A glutamate stood out at this site on bacterial holo-[acyl-carrier-protein] synthase: it lay one helical turn from a lysine, a charged pair on a surface otherwise rich in phenylalanines. Against it was set an 83-residue minibinder. Every structure and binding effect here was computed, and none was measured.

Target: MTNIKGIGTDIVEIDRFKEAIERKGKSLLDRLFTEKEQQYCNKFKDPTIHLAARFAAKESVAKALGKGFGKTLSFLDIEIINDDTGKPNVYLSKKVIKEFKNPEILISISHSKTHAIAFATYCSSHNFSA

Starting binder: GYDGRSLLFDADDNHLVIVAVFRDLETGEIEAYAMMLNLKDPEKDEEPVPVKIKGKDFRKAIRKVLEKAAKKDPRYKKVLEEV

Structure prediction before any mutation:
């Protein structure tokens, strides 16, 4: 039986996100996204939509874990890469895996022309055997 | 569960502010944080400033968290003027 420990959602205005990226450039991208994430998103016509969605997803994951970003959790501790079927998967840093005892995170991402939205669930991988 | 919104603001050439507001779907209370990213030196990022308020208005929560943050770091004052 799956035990959901937390959930989170987040909505991000794409135009405001785009303006921040345009003004701050690579230095901001490197704070929020791994190189793999940046390379993946750059394959699309409008990478900003996909980057904004990943930003929203990382916020959602942080909320699902019950933590804000800070010393314990940074944006780079969460990497979102699609598998061969196109499904986004969440990869966590070794630090976060240890802190949360190998958490299972699932996400869903969607967007319109103006907003990106993400949803995350956190399930414990704890062994419940008797 | 939570339903939330995140916004990005320029504080200055080297700093960006993230404001995130989330509604606790069970209690209806809003949790918010403001976070200053140091784009030149990530090791110098400050801890996020949290707020919890009653109400349903994310816009008020954004203002309140920035007012609290500005008391600790005046670079938030420019951002507060934009909201």
């Amino acid at each position: 039986m799956t035990n959901i420990k937390g959930i989170g959602t987040d909505i991000v205005e794409i135009d405001r996100f785009k303006e921040a990226i345009e003004r701050k450039g690579k230095s901001l991208l490197d704070r929020l996204f791994t190189e793999k994430e940046q390379q993946y998103c750059n394959k699309f016509k409008d990478p900003t939509i996909h980057l904004a969605a990943r930003f929203a997803a990382k916020e959602s994951v942080a909320k699902a874990l019950g933590k804000g970003f800070g010393k314990t959790l940074s944006f780079l501790d969460i990497e979102i890469i699609n598998d061969d079927t196109g499904k986004p998967n969440v990869y966590l840093s070794k630090k976060v895996i240890k802190e949360f005892k190998n958490p299972e995170i699932l996400i869903s991402i969607s967007h319109s022309k103006t907003h990106a939205i993400a949803f995350a669930t956190y399930c414990s991988s704890h062994n419940f055997s008797a | 569960g939570y339903d939330g919104r995140s916004l990005l603001f320029d504080a200055d050439d080297n700093h960006l502010v993230i404001v995130a507001v989330f509604r606790d779907l069970e209690t209806g209370e809003i949790e918010a944080y403001a976070m200053m990213l140091n784009l030149k030196d990530p090791e110098k990022d400050e801890e996020p400033v949290p707020v919890k308020i009653k109400g349903k208005d994310f816009r008020k929560a954004i203002r309140k968290v920035l007012e609290k943050a500005a008391k600790k770091d005046p670079r938030y004052k420019k951002v507060l003027e934009e909201v």

The binder's N-terminus and first strand ran along the target's Thr9 to Ile11. Its second and third strands faced the target's helices, including that pair, Glu59 and Lys63, and a later loop reached the target's Gly70 and Lys71.

The first mutant was F22L/Y33F. The binder's Phe22 had rested against the target's Lys63, and Tyr33 had hydrogen-bonded to the target's Glu59. Predicted affinity decreased. Leu22 still met the lysine, but Phe33, lacking the hydroxyl, made no lasting contact. Either edit could have been responsible.

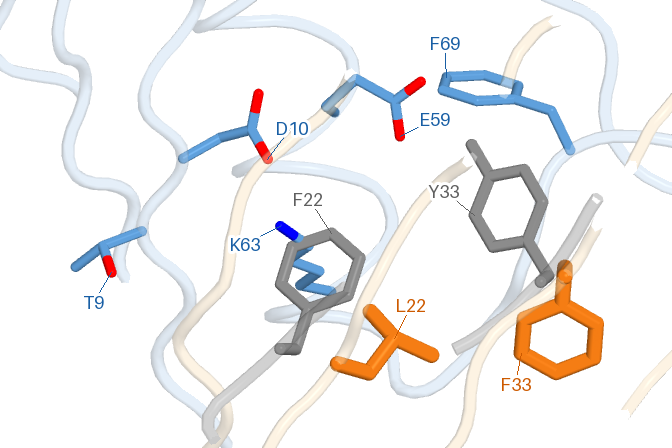
F22L/Y33F near the target's Glu59 and Lys63, with old side chains gray, new ones orange and target residues blue. Only one of the repeated predictions is pictured each time, with dashes for its possible hydrogen bonds; the text goes by what most predictions agree on, which may be fewer bonds.

F22K/L37D replaced the binder's Phe22 and Leu37, which had lain against the target's Lys63 and Arg31, respectively. Predicted affinity decreased sharply. No reliable pose emerged, so repulsion between the new lysine and the target's Lys63 was only a possible explanation.

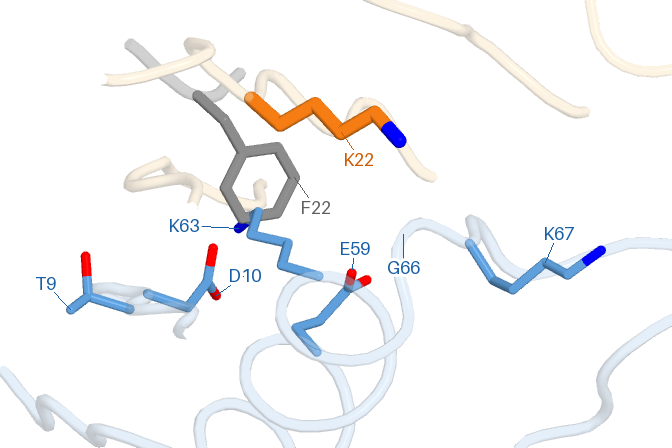
F22K with the target's Asp10, Glu59 and Lys63.

R5L/S6N altered the first strand. The binder's Arg5 had bonded through the backbone to the target's Asp10, while Ser6 had bonded to Asp10 and Ile11 and nestled against Phe55 and Glu59. The pair was predicted to diminish binding. Asn6 kept a hydrogen bond to the target's Asp10, but the backbone bonds at both positions disappeared, suggesting loosened strand pairing.

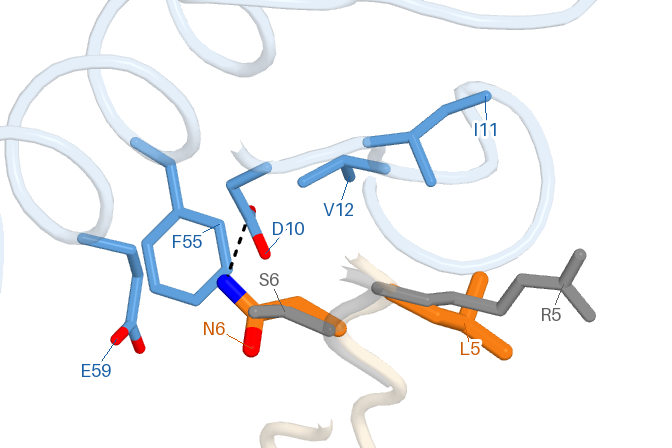
R5L/S6N beside the target's Asp10, Ile11, Phe55 and Glu59.

R5A alone shortened the binder's Arg5, with its backbone bond to the target's Asp10. The edit was predicted to be neutral and was not kept. Alanine made the same bond, so the long side chain seemed dispensable.

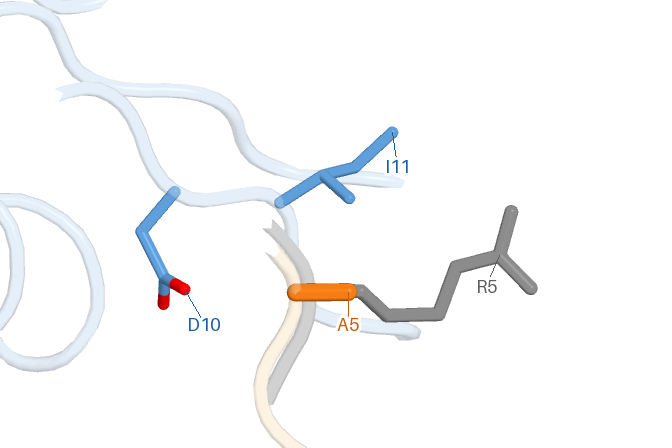
R5A next to the target's Asp10 and Ile11.

E47W replaced the binder's Glu47, a loop residue touching the target's Lys71. It was predicted to be deleterious. The indole reached the target's Gly70 as well, but the distant N-terminus lost backbone bonds to the target's Thr9. Perhaps the bulky ring shifted how the binder sat.

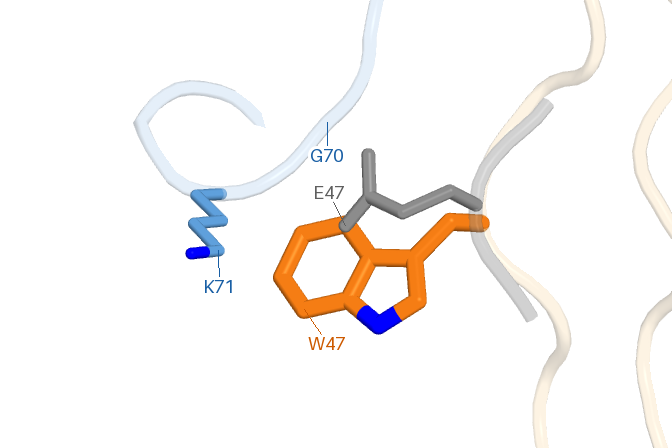
E47W at the target's Gly70 and Lys71.

F22E put an acid in place of the binder ring that had leaned on the target's Lys63. This was predicted to boost binding, and the mutant became the running best. Glu22 kept the contact, and although no salt bridge appeared, a negative charge plausibly suited the lysine's surroundings. The binder's Val21 gained a backbone bond to the same lysine. The N-terminus also rearranged, with Tyr2 largely letting go while Gly1 and Asp3 bonded to the target's Ile7 and Thr9, respectively.

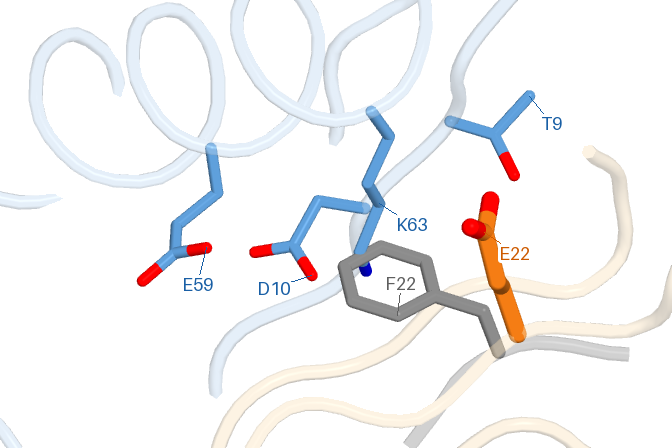
F22E with the target's Thr9, Asp10, Glu59 and Lys63.

On that background came G1A/L39E. The binder's Gly1 had paired with the backbone of the target's Ile7, and Leu39 had covered the target's Lys24 and Leu28. A large decrease in affinity was predicted. Glu39 formed a salt bridge to the target's Lys24 and a hydrogen bond to Ser27 but left Leu28, while Ala1 and its neighbours lost their hold. The new polar bonds apparently could not repay those losses.

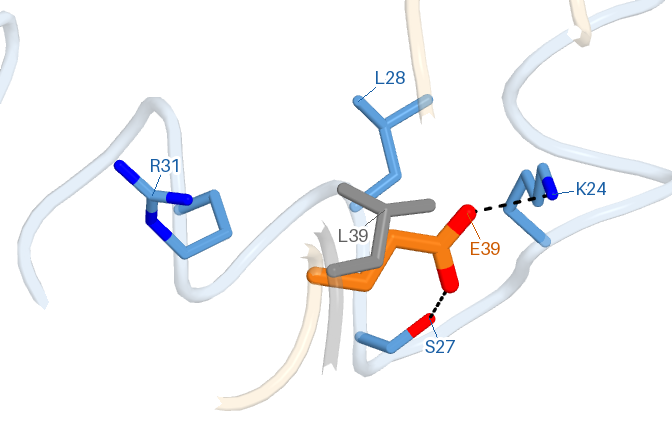
L39E among the target's Lys24, Ser27, Leu28 and Arg31.

R5H/I18F changed the binder's Arg5, backbone-bonded to the target's Asp10, and Ile18, seated on the target's Phe55 and Phe75. Predicted affinity was essentially unchanged, and the running best stayed. Phe18 extended the hydrophobic contact to the target's Phe69, and His5 paired with the target's Ile11, but several N-terminal bonds went. Gains and losses may have cancelled.

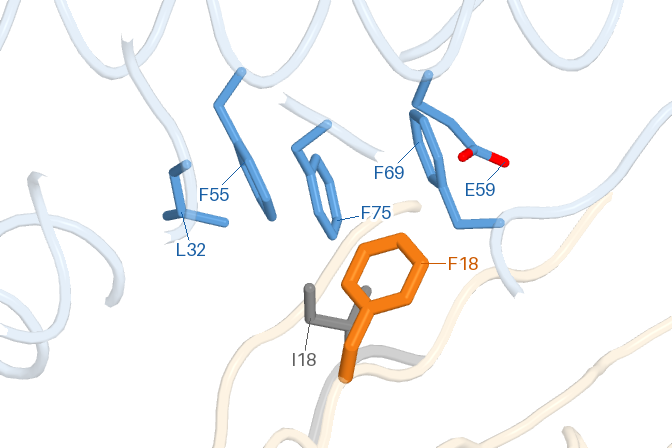
I18F facing the target's Phe55, Phe69 and Phe75.

In Y2L/S6T, the binder's Tyr2 had only grazed the target's Thr9, whereas Ser6 had been bonded to the target's Asp10 and Ile11. The mutant was predicted to diminish binding. Leu2 remained marginal, and Thr6 kept most of serine's contacts but lost the backbone bond to the target's Asp10. Threonine's extra methyl may have crowded the strand.

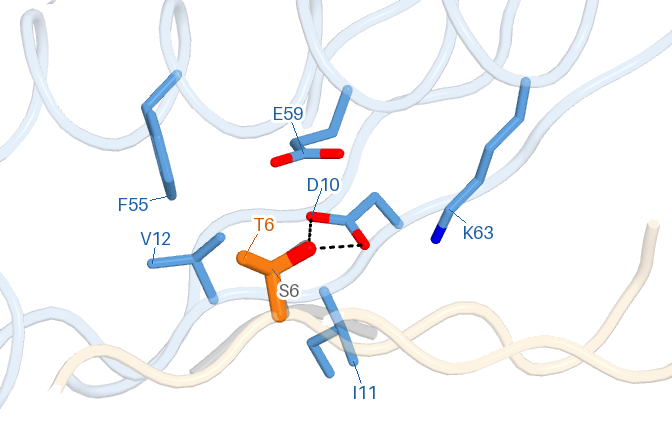
S6T near the target's Asp10, Ile11, Phe55 and Glu59.

G1H/N38Y replaced the binder's Gly1 and Asn38, which had made backbone bonds to the target's Ile7 and Arg31, respectively. It was predicted to be strongly deleterious. Tyr38 preserved its bond, but His1 came away, and the binder's residues 3 to 5 lost bonds to the target's strand. The resemblance to the mutant carrying G1A hinted that a side chain fitted poorly at position 1, though neither edit was tested alone.

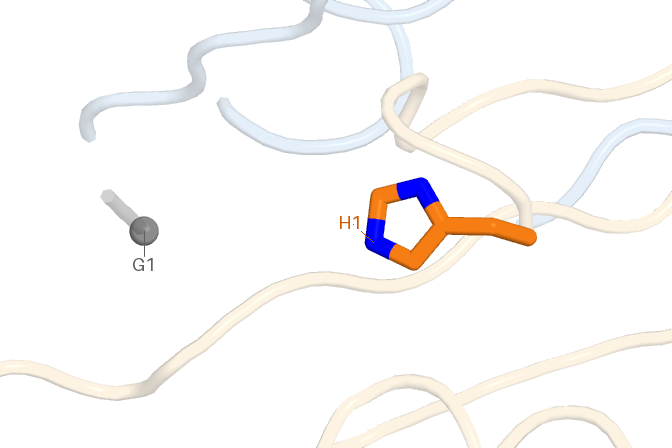
G1H, with the old binder laid onto the new pose and no target residue near enough to draw.

R5E reversed the charge of the binder's Arg5, whose backbone had bonded to the target's Asp10. Predicted affinity decreased. That bond survived and Glu5 touched the target's Ile11, yet the preceding residues lost bonds to the target's Ile7 and Thr9. Since alanine had been tolerated, an acid so near the target's Asp10 seemed a likelier problem than the missing arginine.

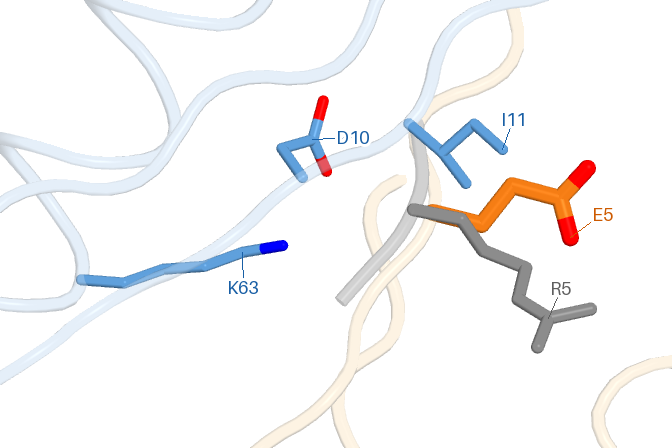
R5E with the target's Asp10, Ile11 and Lys63.

S6V/E22N removed the binder's Ser6 hydroxyl, from a residue bonded to the target's Asp10, and the Glu22 charge beside the target's Lys63. Together they were predicted to diminish binding greatly. The complex could not be modelled with confidence, which left each edit's share unknown.

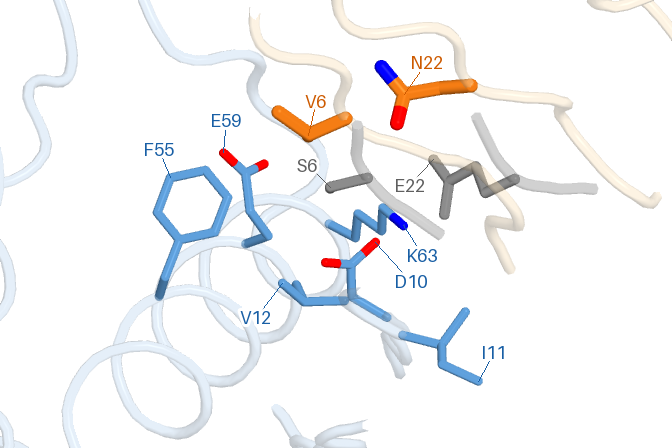
S6V/E22N near the target's Asp10, Ile11, Glu59 and Lys63.

Y2I/L37R changed the binder's Tyr2, scarcely in contact with the target's Thr9, and Leu37, which had lain along the target's Arg31. Predicted affinity decreased steeply. Ile2 stayed peripheral, while Arg37 brought positive charge close to the target's arginine, and the binder's Leu16 slipped off the target's Leu28. Repulsion was a plausible cause, although the earlier mutant with aspartate at 37 had also fared badly, so losing leucine may itself have mattered.

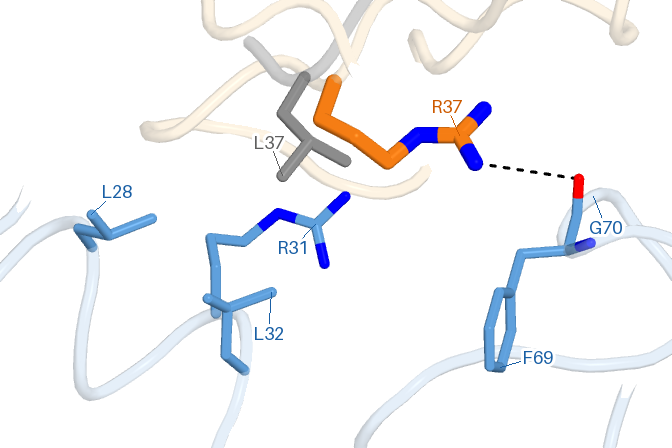
L37R beside the target's Leu28, Arg31 and Leu32.

A20D/E43D edited the binder's Ala20, which had just brushed the target's Glu59 and Lys63, and Glu43, which had no persistent contact. The combination was predicted to be deleterious. Asp43 remained uninvolved, but Asp20 sat close to the target's Glu59, and N-terminal bonds were lost. The two neighbouring carboxylates probably repelled each other.

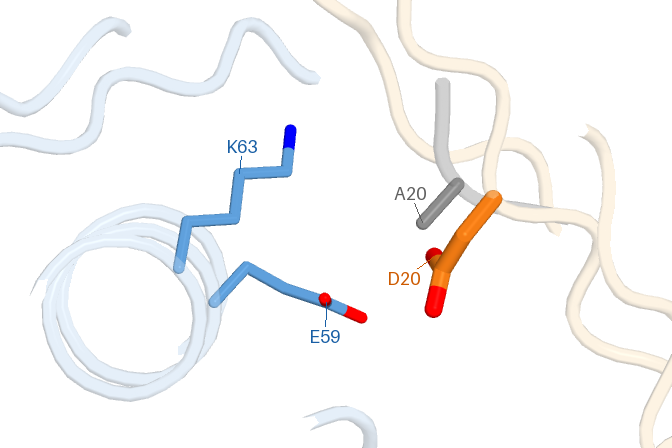
A20D opposite the target's Glu59 and Lys63.

V21L/Y33W enlarged the binder's Val21, backbone-bonded to the target's Lys63, and Tyr33, which by then had no stable target contact. Predicted affinity increased, making this the running best. Leu21 kept the backbone bond and Trp33 made no lasting contact, so the contacts did not explain the gain.

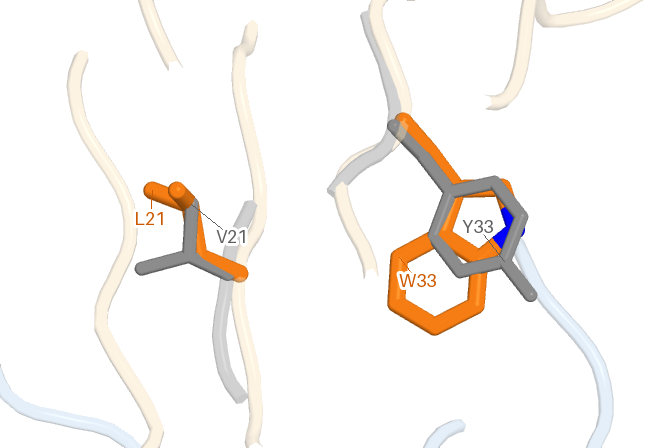
V21L/Y33W, with no target residue close enough to draw.

A20S/E47F was built on that design. The binder's Ala20 had sat at the fringe of the target's Glu59 and Lys63, and Glu47 had formed a salt bridge with the target's Lys71. The pair was predicted to be beneficial and was carried forward. Ser20 hydrogen-bonded to the target's Glu59, as did the binder's Ser6, offering donors where aspartate had offered like charge. Phe47 spread over the target's Phe69, Gly70 and Lys71, and the binder's Trp33 reached the target's Gly68. Neither edit was isolated, and tryptophan's earlier showing at 47 argued against aromatic bulk alone being enough.

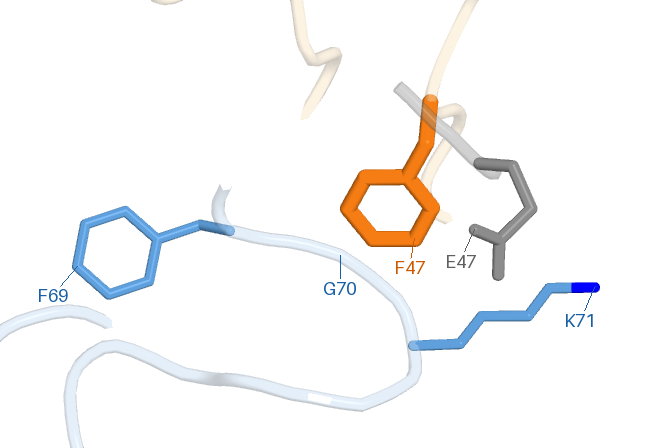
E47F against the target's Phe69, Gly70 and Lys71.

L21Q/L39I replaced the binder's Leu21, with its backbone bond to the target's Lys63, and Leu39, which had covered the target's Lys24, Ser27 and Leu28. It was predicted to diminish binding. Both new residues retained those contacts, but backbone bonds to the target's Ile7, Asp10 and Ile11 vanished, suggesting an indirect effect.

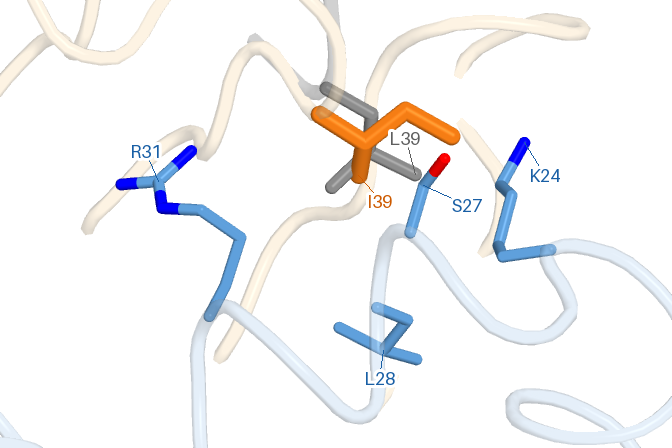
L39I with the target's Lys24, Ser27, Leu28 and Arg31.

L16G/M35V trimmed two hydrophobic residues. The binder's Leu16 had lain on the target's Lys24 and Leu28, and Met35 on the target's Phe69 and Phe75. Predicted affinity decreased markedly. Gly16 made no stable contact, Val35 reached only the target's Phe69, and the binder's Ser6 lost its hydrogen bond to the target's Glu59. The smaller residues probably left the hydrophobic surface underfilled, and glycine may also have weakened its strand.

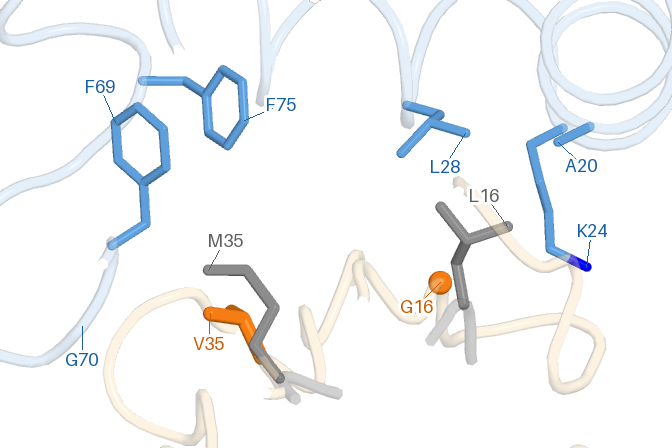
L16G/M35V facing the target's Lys24, Leu28, Phe69 and Phe75.

L21N/E82V changed the binder's Leu21, backbone-bonded to the target's Lys63, and Glu82, in faint contact with the target's Arg16. The mutant was predicted to be deleterious. Asn21 kept its bond and Val82 made no steady contact, while the binder's Ser20 lost the target's Glu59 and the N-terminal pairing frayed. As with glutamine, a polar residue at 21 may have unsettled the binder itself.

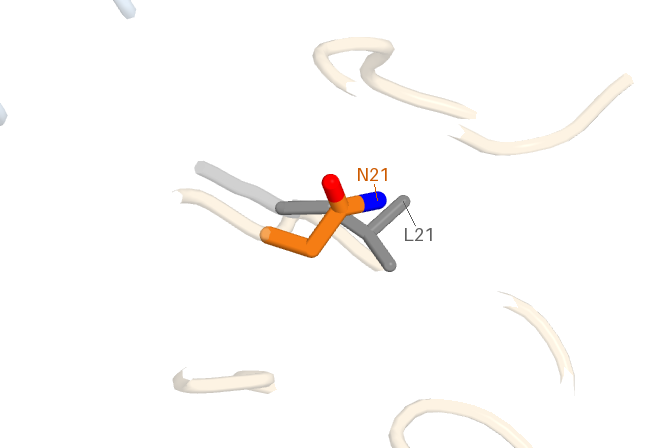
L21N, with no target residue within drawing distance.

The best design overall therefore carried A20S/V21L/F22E/Y33W/E47F. It had a confidently modelled interface and a predicted affinity far above that of the start.

Final binder: GYDGRSLLFDADDNHLVIVSLERDLETGEIEAWAMMLNLKDPEKDEFPVPVKIKGKDFRKAIRKVLEKAAKKDPRYKKVLEEV

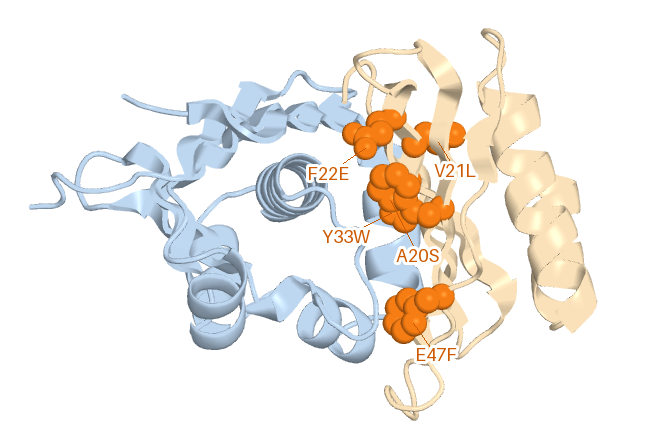
The whole final complex, with the target pale blue, the binder pale orange and side chains that differ from the start as orange spheres.

The predictions favored a binder that paired its backbone with the target's Ile7 to Ile11, using glycine at position 1 and serine at 6. Position 5 tolerated alanine but not glutamate. At the charged pair, they favored small hydroxyl donors at binder positions 6 and 20 for the target's Glu59, and glutamate at 22 beside its Lys63, the only gain traced to a single edit. Leucine at 21 and tryptophan at 33 were favored together, for unclear reasons.

Elsewhere the favored design was largely hydrophobic. The binder's Leu8, Ile18 and Met35 covered the target's phenylalanines, Leu16 and Leu39 its Leu28, Leu37 its Arg31, and Phe47 its Phe69 to Lys71 loop. At the rim, the binder's Asp10 and Asp45 formed salt bridges with the target's Arg23, Lys24 and Arg31. Although much of the evidence came from paired edits, the predictions argued against like charges near the target's Asp10, Arg31, Glu59 or Lys63, against shrinking or charging the hydrophobic contacts at 16, 35, 37 and 39, and against anything larger than serine at binder position 6.